# Mutating a minibinder against a Gemmata carboxypeptidase regulatory-like domain

A phenylalanine on a loop marks one end of the binding site on this target, a carboxypeptidase regulatory-like domain-containing protein from Gemmata. The binder was a 63-residue miniprotein with three helices. Every structure, gain, loss and tie described here was estimated by computation, not measured.

Target sequence: MSNRNRMWTRALFAAAVLTSAFLAGCGGTPKAEVTGTVTLDGVPVENGIIQFYPAGGAGQSVGGGIEKGKYKVEASVGEMTVTINASKVVGKHKMFDTKESPEVDTLQELVPDEYNKTSTLKVTFKEGVNENVNFELKSTKKKK

Starting binder: DKKSDKIMKSFYSHQFHILYKNAKSKKIKKIIEKKFKKFYKGKISLKEAFKIIQILRIGVLNQ

Modelled complex:
């Protein structure tokens, strides 16, 4: 057999390997698709924000809106610290100390600091679909 | 979803306001004001605003 036939055969295998490696290597950073619910005292949080921060410092933080107790985000794989805010609009105020300042919503926080400022909530995401990642919050958190 | 975006816009505006109040430097306050005005006008997406808020939070903490 001529060297040309052997080169063609190796080129076909190399193309198949490159194609397979390309498909396997085309995925960037692994991602988690996360869905779930948030309740406060058994009632779906009508309006809120959920945020996920990588516990080990690797990966990006992500946030999403909570609407009618439901949320959906695309997050990094791994362990996350979770913060949740359940907000109620109670007014408006100026953003800056100027005449021309935009007005922004004044928010009342409905959940205790234990779910946001001092959160110890953890969750671990796998690559791909993570369903029913649910949080049942209480307006008064009891601890020993 | 437009309802979810409104919730996030309201919350990120609140986060910008906290950063503005906590900033001690006029330089940092001006940076926050500039970024918020772009966000408020729709020139910065919600995804970008989240990243900017995290960066500004570090700057305010380290002032």
């Amino acid at each position: 057999m001529s060297n040309r036939n052997r080169m063609w055969t190796r080129a076909l295998f190399a193309a198949a390997v490159l194609t397979s490696a390309f498909l396997a290597g085309c995925g960037g950073t692994p991602k988690a698709e996360v869905t779930g619910t948030v309740t406060l005292d058994g009632v779906p949080v009508e309006n809120g924000i959920i945020q996920f921060y990588p516990a080990g410092g690797a990966g990006q933080s992500v946030g999403g809106g909570i609407e009618k107790g439901k949320y959906k985000v695309e997050a990094s794989v791994g362990e996350m610290t979770v913060t949740i805010n359940a907000s109620k609009v109670v007014g408006k105020h100026k953003m800056f100390d100027t005449k021309e300042s935009p007005e922004v919503d004044t928010l009342q926080e409905l959940v205790p600091d234990e779910y946001n400022k001092t959160s110890t909530l953890k969750v671990t995401f796998k690559e791909g679909v993570n369903e029913n990642v649910n949080f049942e919050l209480k307006s008064t958190k009891k601890k020993k | 979803d437009k309802k979810s975006d409104k919730i996030m816009k309201s919350f990120y505006s609140h986060q910008f306001h906290i950063l503005y109040k906590n900033a001690k430097s006029k330089k940092i306050k001006k940076i926050i004001e500039k970024k918020f005005k772009k966000f408020y006008k729709g020139k910065i997406s919600l995804k970008e605003a989240f990243k900017i808020i995290q960066i500004l939070r570090i700057g305010v903490l380290n002032q």

Binder helix 1 ran across the target's strands, from Glu67 past Ile49 to Asp105. Helix 2 met the target loop carrying Met95 and that phenylalanine, Phe96, while helix 3 lay near target Val62. All mutations were in the binder, and each variant was built from and compared with the incumbent, the best design so far.

## p.Tyr20Ser and p.Glu33Val

Tyr20 in helix 1 and Glu33 in helix 2 both rested against target Phe96. The variant scored far below the starting design, which remained the incumbent. Val33 still reached Phe96, but Ser20 hardly did. Removing an aromatic partner from that ring may have been costly, as may placing valine, a poor helix former, in helix 2.

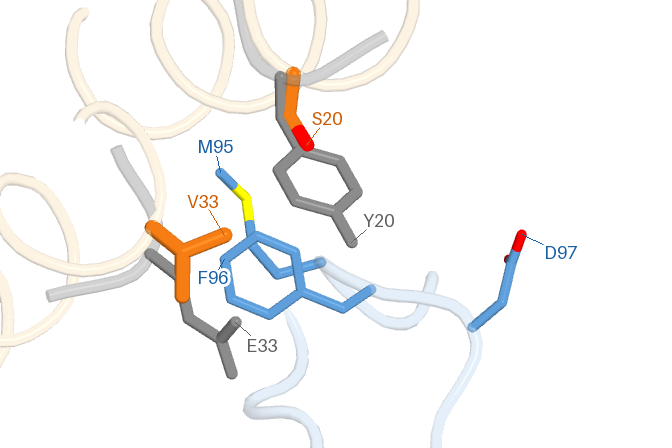
p.Tyr20Ser and p.Glu33Val near target Met95, Phe96 and Asp97, with old side chains gray, new ones orange and target residues blue. In every panel, a dashed line is a polar contact in that particular model; the discussion ignores those that don't recur across predictions.

## p.Ser4Arg, p.Phe11Tyr and p.His17Tyr

Along helix 1, Ser4 grazed target Gly65 and Glu67, Phe11 packed on Ile49, Asn85 and Leu107, and His17 lay against His93 and Met95, hydrogen-bonding to the former. The variant was expected to be a stronger binder and became the incumbent.

Arg4 reached target Gly65 and hydrogen-bonded to the Lys70 backbone. Tyr11 gave up Leu107 but stayed on Ile49 and gained a hydrogen bond to Asn85, while Tyr17 kept histidine's packing without its bond. A ring tipped with a hydroxyl plausibly suited the mixed nonpolar and polar surface at position 11, though no mutation could take sole credit.

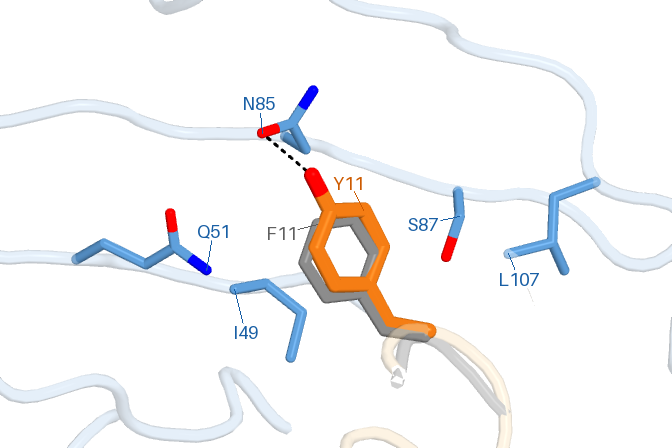
p.Phe11Tyr beside target Ile49, Gln51, Asn85, Ser87 and Leu107.

## p.Phe16Arg and p.Tyr17Trp

Phe16 only brushed target Met95, whereas its helix 1 neighbor Tyr17 packed on both His93 and Met95. The predicted effect was strongly negative, and the pair was dropped. No reliable binding pose emerged, so crowding by the larger tryptophan ring remained a guess.

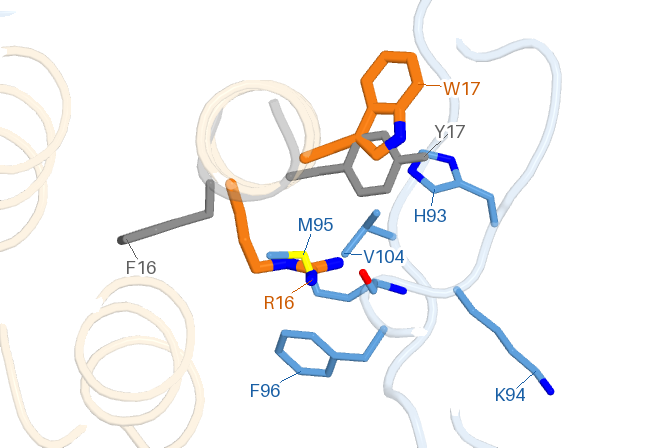
p.Tyr17Trp and p.Phe16Arg, laid onto the incumbent's pose, near target His93, Met95 and Phe96.

## p.Arg4Phe and p.Met8Gln

Arg4 touched target Gly65 and the Lys70 backbone, and Met8, one turn along, covered Ile49, Gly64 and Gly65. This variant scored below the incumbent. Phe4 spread over target Gly65, Ile66 and Glu67 but made no hydrogen bond, and Gln8 retained only Ile49. Glycines leave a strand's backbone open to packing, and polar glutamine probably covered that flat patch less well.

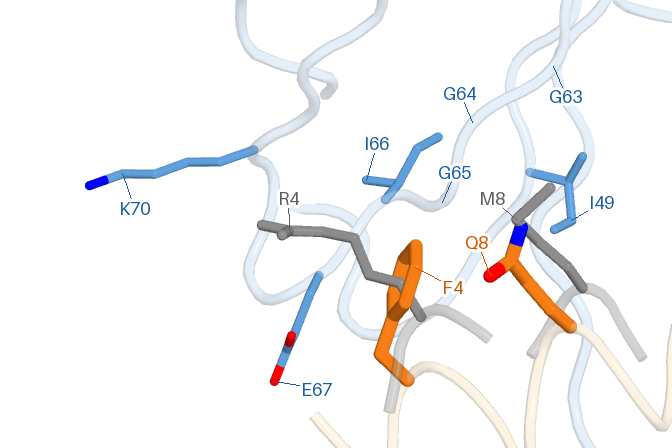
p.Arg4Phe and p.Met8Gln near target Ile49, Gly64, Gly65, Glu67 and Lys70.

## p.Met8Leu, p.Phe16Tyr and p.Gln54Tyr

Met8 lay on target Ile49 and the glycine patch. Phe16 skimmed target Met95, and Gln54 in helix 3 skimmed Tyr53 and Ser61. The result was a predicted loss, so the incumbent stayed. Leu8 kept methionine's partners, Tyr16 remained marginal, and Tyr54 packed on target Tyr53. These contacts did not explain the loss.

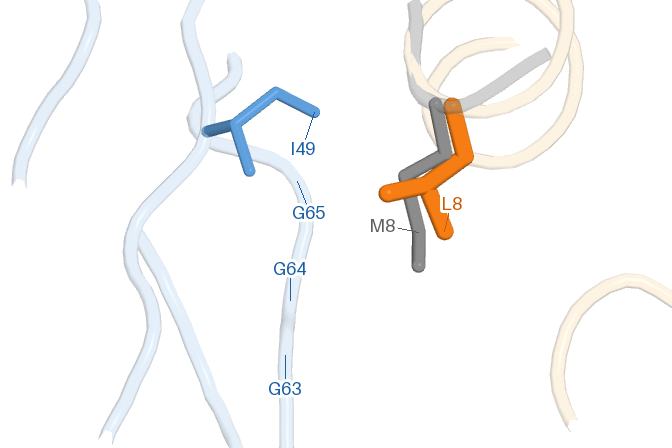
p.Met8Leu against target Ile49, Gly63, Gly64 and Gly65.

## p.Arg4Asn, p.Met8Ser and p.Tyr17Met

Arg4 and Met8 shared target Gly65, Met8 also covered Ile49 and Gly64, and Tyr17 lay on His93 and Met95. The variant was expected to be a much weaker binder and was discarded. Asn4 hydrogen-bonded to the target's Gly65 backbone and Met17 added Val104, but Ser8 scarcely reached Ile49 or Gly65. Uncovering that patch was a likely cost.

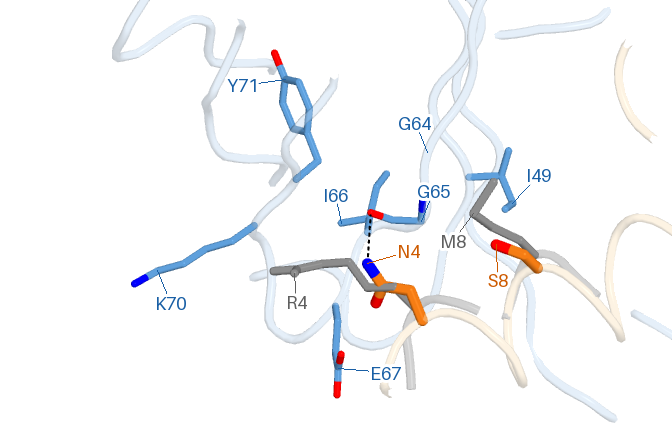
p.Arg4Asn and p.Met8Ser near target Ile49, Gly64, Gly65 and Lys70.

## p.Lys3Asn and p.Ser10Tyr

In helix 1, Lys3 leaned on target Glu67 and Ser10 hydrogen-bonded to Asp105. A large predicted loss left the incumbent in place. Asn3 gained a hydrogen bond to Glu67, but Tyr10 made only glancing contact with target Asp105 and Leu107. Binder Ser13 and Phe36 also lost target Val104 and Pro102, respectively. Tyrosine's hydroxyl probably sat too far from the helix to replace serine's.

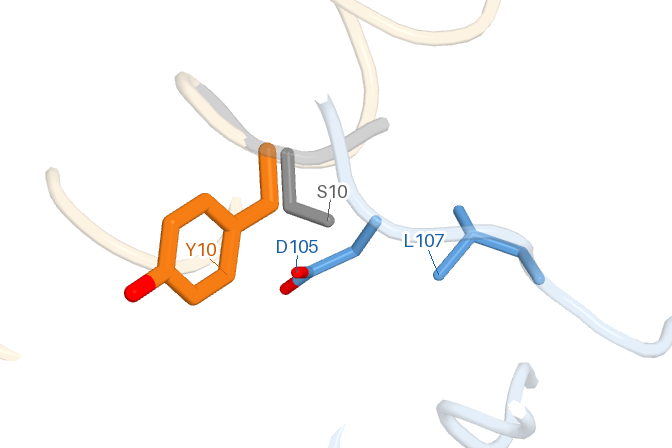
p.Ser10Tyr beside target Asp105 and Leu107.

## p.Ser10Met, p.Tyr11Leu and p.His14Leu

Ser10 and Tyr11 hydrogen-bonded to target Asp105 and Asn85, respectively, and His14 packed on Leu107. The variant scored far below the incumbent, and its placement on the target was uncertain. None of the new side chains could supply those bonds, suggesting that nonpolar bulk was a poor substitute along this stretch.

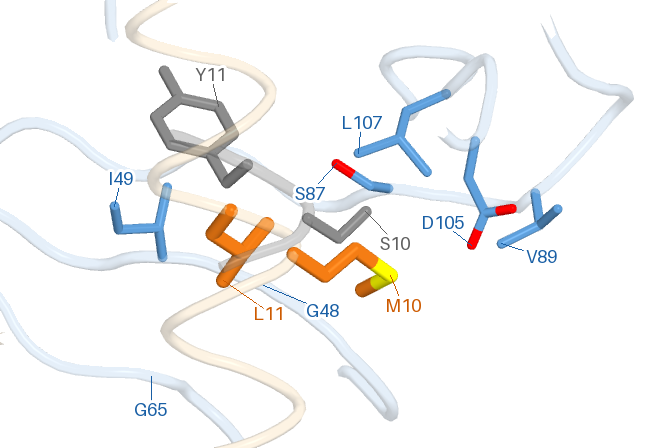
p.Tyr11Leu and p.Ser10Met, shown with target Ile49, Ser87, Asp105 and Leu107.

## p.Tyr11Ile, p.Glu33Asp and p.Phe50Asp

Each helix received one mutation. Tyr11 contacted target Ile49 and Asn85, Glu33 contacted Phe96, and Phe50 covered Gln51, Tyr53, Ser61 and Val62. The predicted effect was sharply negative, and nothing was retained. The model gave no trustworthy pose. Removing two interface rings, one in exchange for a charge, was a plausible cause.

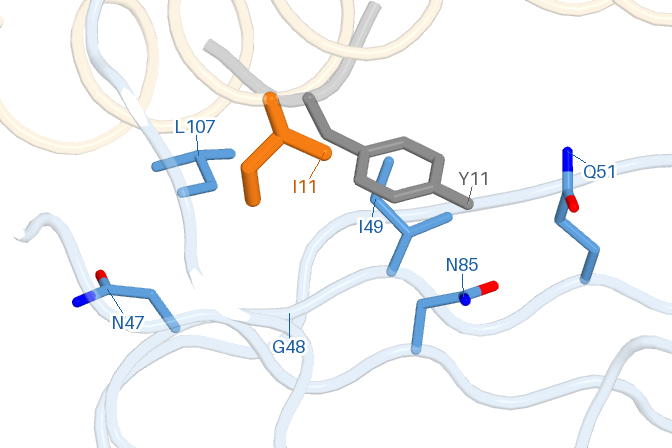
p.Tyr11Ile, shown with target Ile49, Gln51, Asn85 and Leu107.

## p.Ser10Tyr, p.Tyr20Phe and p.Lys21Ala

Ser10 bonded to target Asp105, Tyr20 packed on Met95 and Phe96, and Lys21 had no lasting target contact. Predicted binding was far weaker than the incumbent's, with no dependable pose. The other two mutations looked mild, so suspicion fell on p.Ser10Tyr, which had already accompanied a large loss.

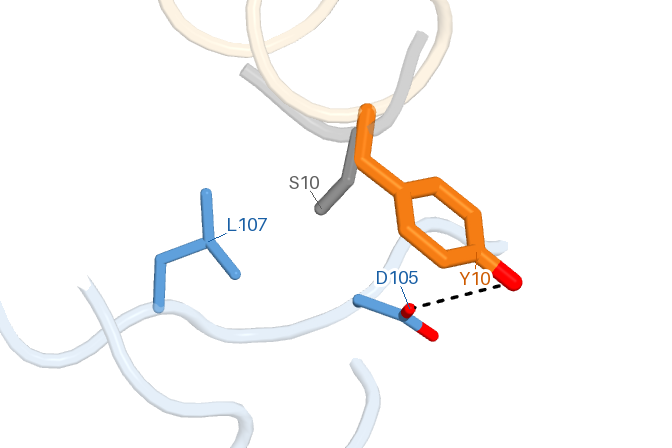
p.Ser10Tyr, shown with target Asp105 and Leu107.

## p.Ile7Gln and p.Glu33Val

Ile7 in helix 1 packed on target Asn47, Gly48 and Glu67, while Glu33 touched Phe96. The pair brought a large predicted loss and was set aside. Gln7 hydrogen-bonded to Asn47 but left its other partners. Val33 stayed on Phe96, although binder Lys37 lost that contact. Reduced packing at position 7 may have mattered, but valine had now appeared in two heavy losses.

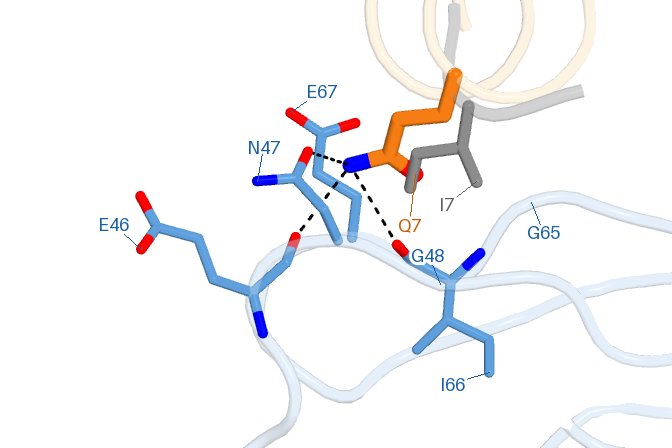
p.Ile7Gln near target Asn47, Gly48 and Glu67, with the old binder laid onto the new pose.

## p.Asp1Ser and p.Ile7Tyr

Asp1, in the N-terminal loop, had no steady partner, though in the starting design it lay near the like-charged target Glu67. Ile7 touched target Asn47, Gly48 and Glu67. The variant scored above the incumbent and replaced it.

Ser1 hydrogen-bonded to Glu67. Tyr7 lay across target Asn47, Gly48 and Ile49 and hydrogen-bonded to the Ser87 backbone. Relief of charge repulsion and a ring anchored by its hydroxyl could each have contributed.

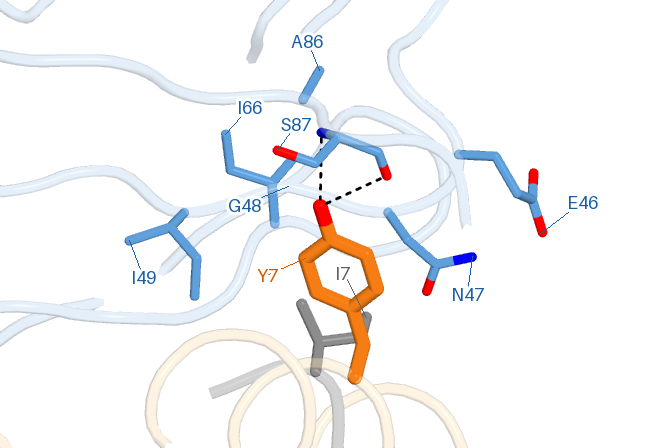
p.Ile7Tyr beside target Asn47, Gly48, Ile49 and Ser87.

## p.Tyr7Met, p.Ser10Leu and p.Phe36Leu

Tyr7 and Ser10 bonded to target Ser87 and Asp105, respectively. Phe36 in helix 2 spanned target Met95, Phe96, Pro102 and Val104. Expected to be a far weaker binder, the variant was not kept, and its pose could not be established. Losing two hydroxyls and shrinking a well-surrounded side chain offered several possible causes.

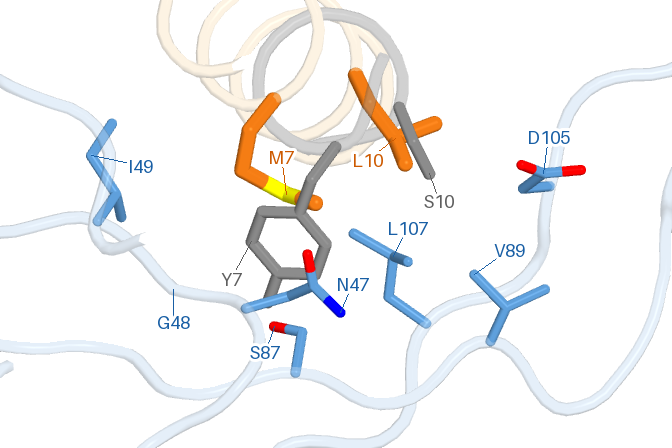
p.Tyr7Met and p.Ser10Leu, shown with target Asn47, Ile49, Ser87 and Asp105.

## p.Lys3Glu, p.His14Gln and p.Lys51Asn

Lys3 now only grazed target Asn47 and Glu67, His14 packed on Leu107, and Lys51 in helix 3 brushed Gln60. The predicted effect was about neutral, and the incumbent stood. Gln14 preserved the Leu107 contact, while Glu3 and Asn51 stayed peripheral. Their distance from the target probably explained why even a charge reversal was tolerated.

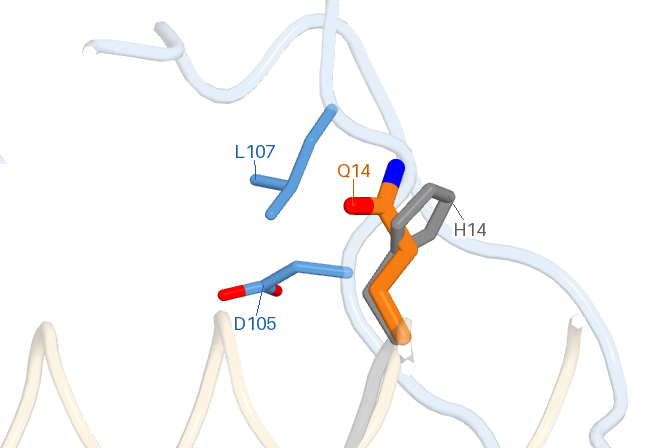
p.His14Gln beside target Asp105 and Leu107.

## p.Ser10Ala and p.Phe50Leu

Ser10 bonded to target Asp105, and Phe50 covered Gln51, Ser61, Val62 and Gly63. This variant fell far below the incumbent. Ala10 touched Asp105 but could not hydrogen-bond, and Leu50 kept only Val62. A new bond from binder Gln54 to target Ser61 did not make up the difference. The missing hydroxyl, the missing ring or both were probably responsible.

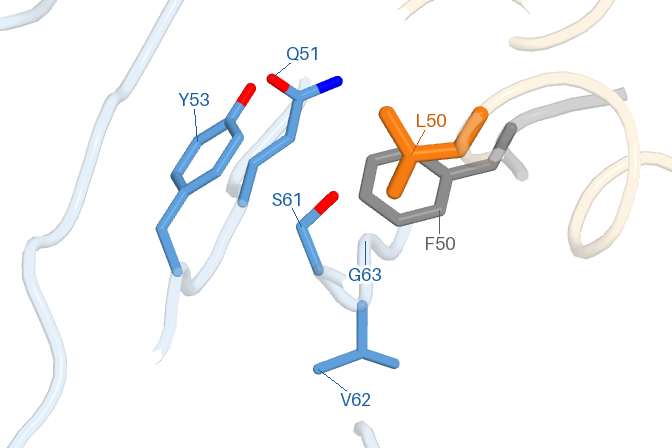
p.Phe50Leu near target Gln51, Tyr53, Ser61, Val62 and Gly63.

## p.Arg4Lys, p.Tyr7Leu and p.Tyr11His

Arg4 packed on target Gly65 and Glu67, while Tyr7 and Tyr11 flanked Ile49 and bonded to Ser87 and Asn85, respectively. The predicted effect was negative, so the incumbent was kept. Lys4 retained only Glu67, and Leu7 only Asn47. His11 packed widely and hydrogen-bonded to target Asn47, but left Asn85, and binder Met8 slipped off Ile49 and Gly64. The new contacts apparently did not repay those lost.

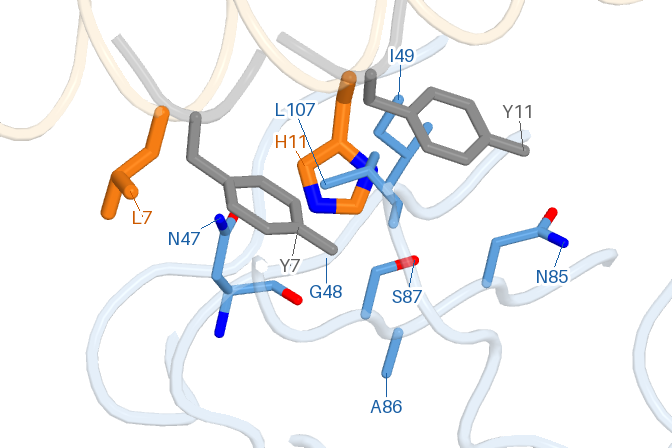
p.Tyr11His and p.Tyr7Leu near target Asn47, Ile49, Asn85 and Ser87.

## p.Lys6Glu and p.Tyr40Asp

Lys6 in helix 1 had no persistent target partner, and Tyr40 in helix 2 rested on target Pro102. The variant scored roughly level with the incumbent and was not adopted. Glu6 remained free, and Asp40 hardly reached Pro102, suggesting that this ring contact contributed little.

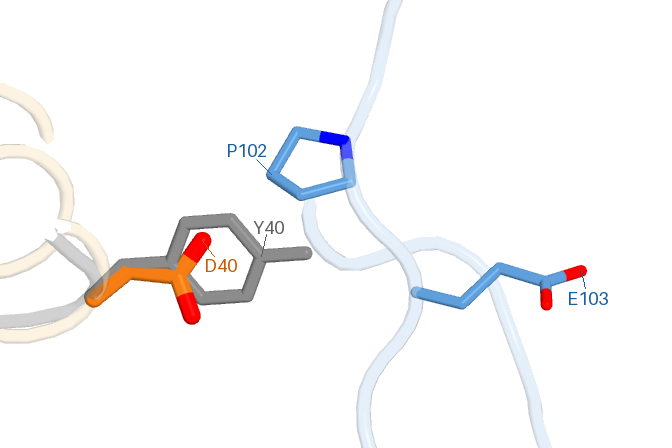
p.Tyr40Asp beside target Pro102 and Glu103.

## p.Glu33Lys and p.Ile44Leu

Glu33 lay against target Phe96, whereas Ile44, in a binder loop, made no steady target contact. Predicted binding was essentially unchanged, and the incumbent remained. Lys33 still packed on Phe96, binder Lys37 left it, and Leu44 stayed clear of the target. Position 33 seemed to accept either charge, perhaps because both side chains offered the ring a flexible hydrocarbon stem.

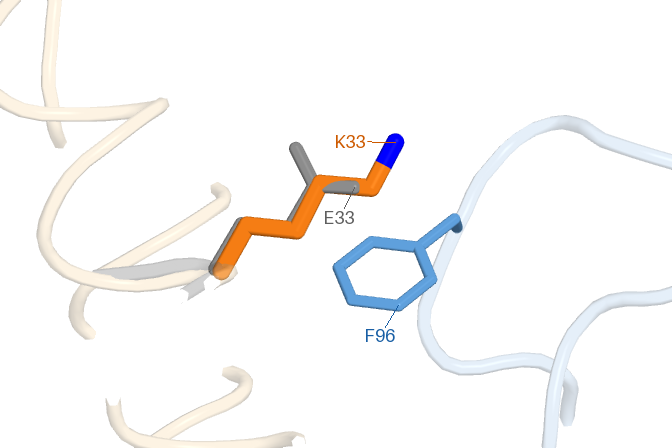
p.Glu33Lys against target Phe96.

## p.Ser1Lys, p.Tyr7Asn and p.Tyr11Glu

Ser1 bonded to target Glu67, and the two tyrosines packed on Ile49 while bonding to Ser87 and Asn85. The outcome was a large predicted loss, and the variant was discarded. Lys1 barely met Glu67 despite its opposite charge. Asn7 hydrogen-bonded to the target backbone at Glu46 and Ile66, and Glu11 to Ser87. These bonds probably could not replace the rings, particularly with a charge now against nonpolar target Ile49 and Leu107.

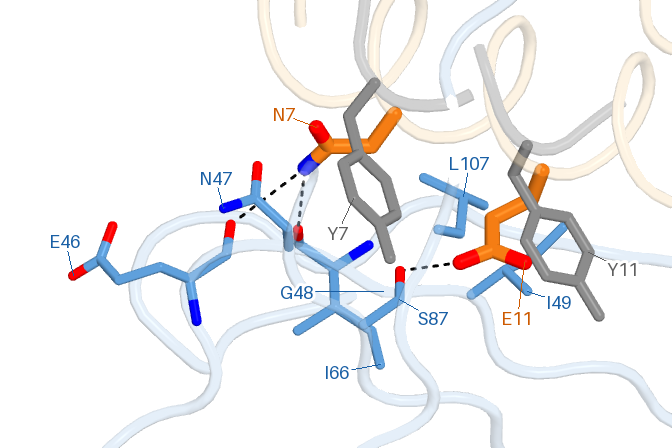
p.Tyr7Asn and p.Tyr11Glu near target Glu46, Ile49, Ile66, Ser87 and Leu107.

## The resulting design

The best design carried p.Asp1Ser, p.Ser4Arg, p.Ile7Tyr, p.Phe11Tyr and p.His17Tyr. It scored far above the starting design, and its interface was predicted with confidence.

Final binder: SKKRDKYMKSYYSHQFYILYKNAKSKKIKKIIEKKFKKFYKGKISLKEAFKIIQILRIGVLNQ

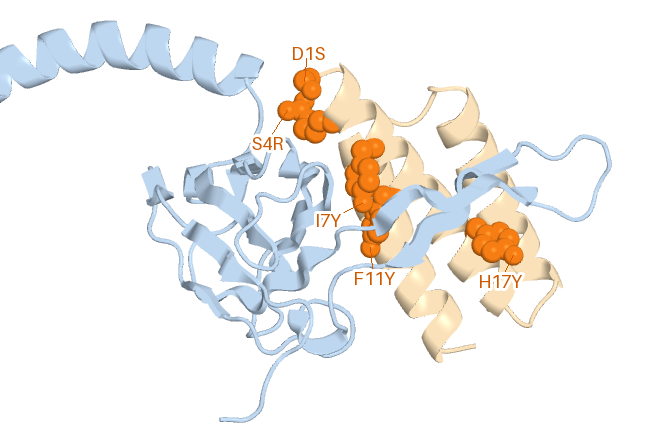
The final complex, with the target pale blue, the binder pale orange and side chains that differ from the start as orange spheres.

## What the target wants from a binder

Because mutations always came in groups, preferences at single positions were inferences. The predictions favored tyrosines at binder positions 7 and 11, packing around target Ile49 and hydrogen-bonding to the Ser87 backbone and Asn85. They also favored methionine at 8 over the target's glycine patch and serine at 10 facing Asp105. Every variant that replaced that serine suffered a large predicted loss.

Around this center, the preferred design placed Ser1 and Arg4 by target Glu67, and Phe50 over Gln51 and Ser61 to Gly63. Binder Tyr17, Tyr20 and Phe36 gathered around target Met95, the latter two also meeting Phe96. Binder positions 3, 6, 14, 40, 44 and 51 tolerated the substitutions tried, and position 33 accepted glutamate or lysine.

The predictions argued against shrinking the rings at 7, 11, 20, 36 and 50, placing a polar residue at 8 or valine at 33, and removing the small hydroxyl side chain at 10. New hydrogen bonds were most promising when the packing around them was preserved.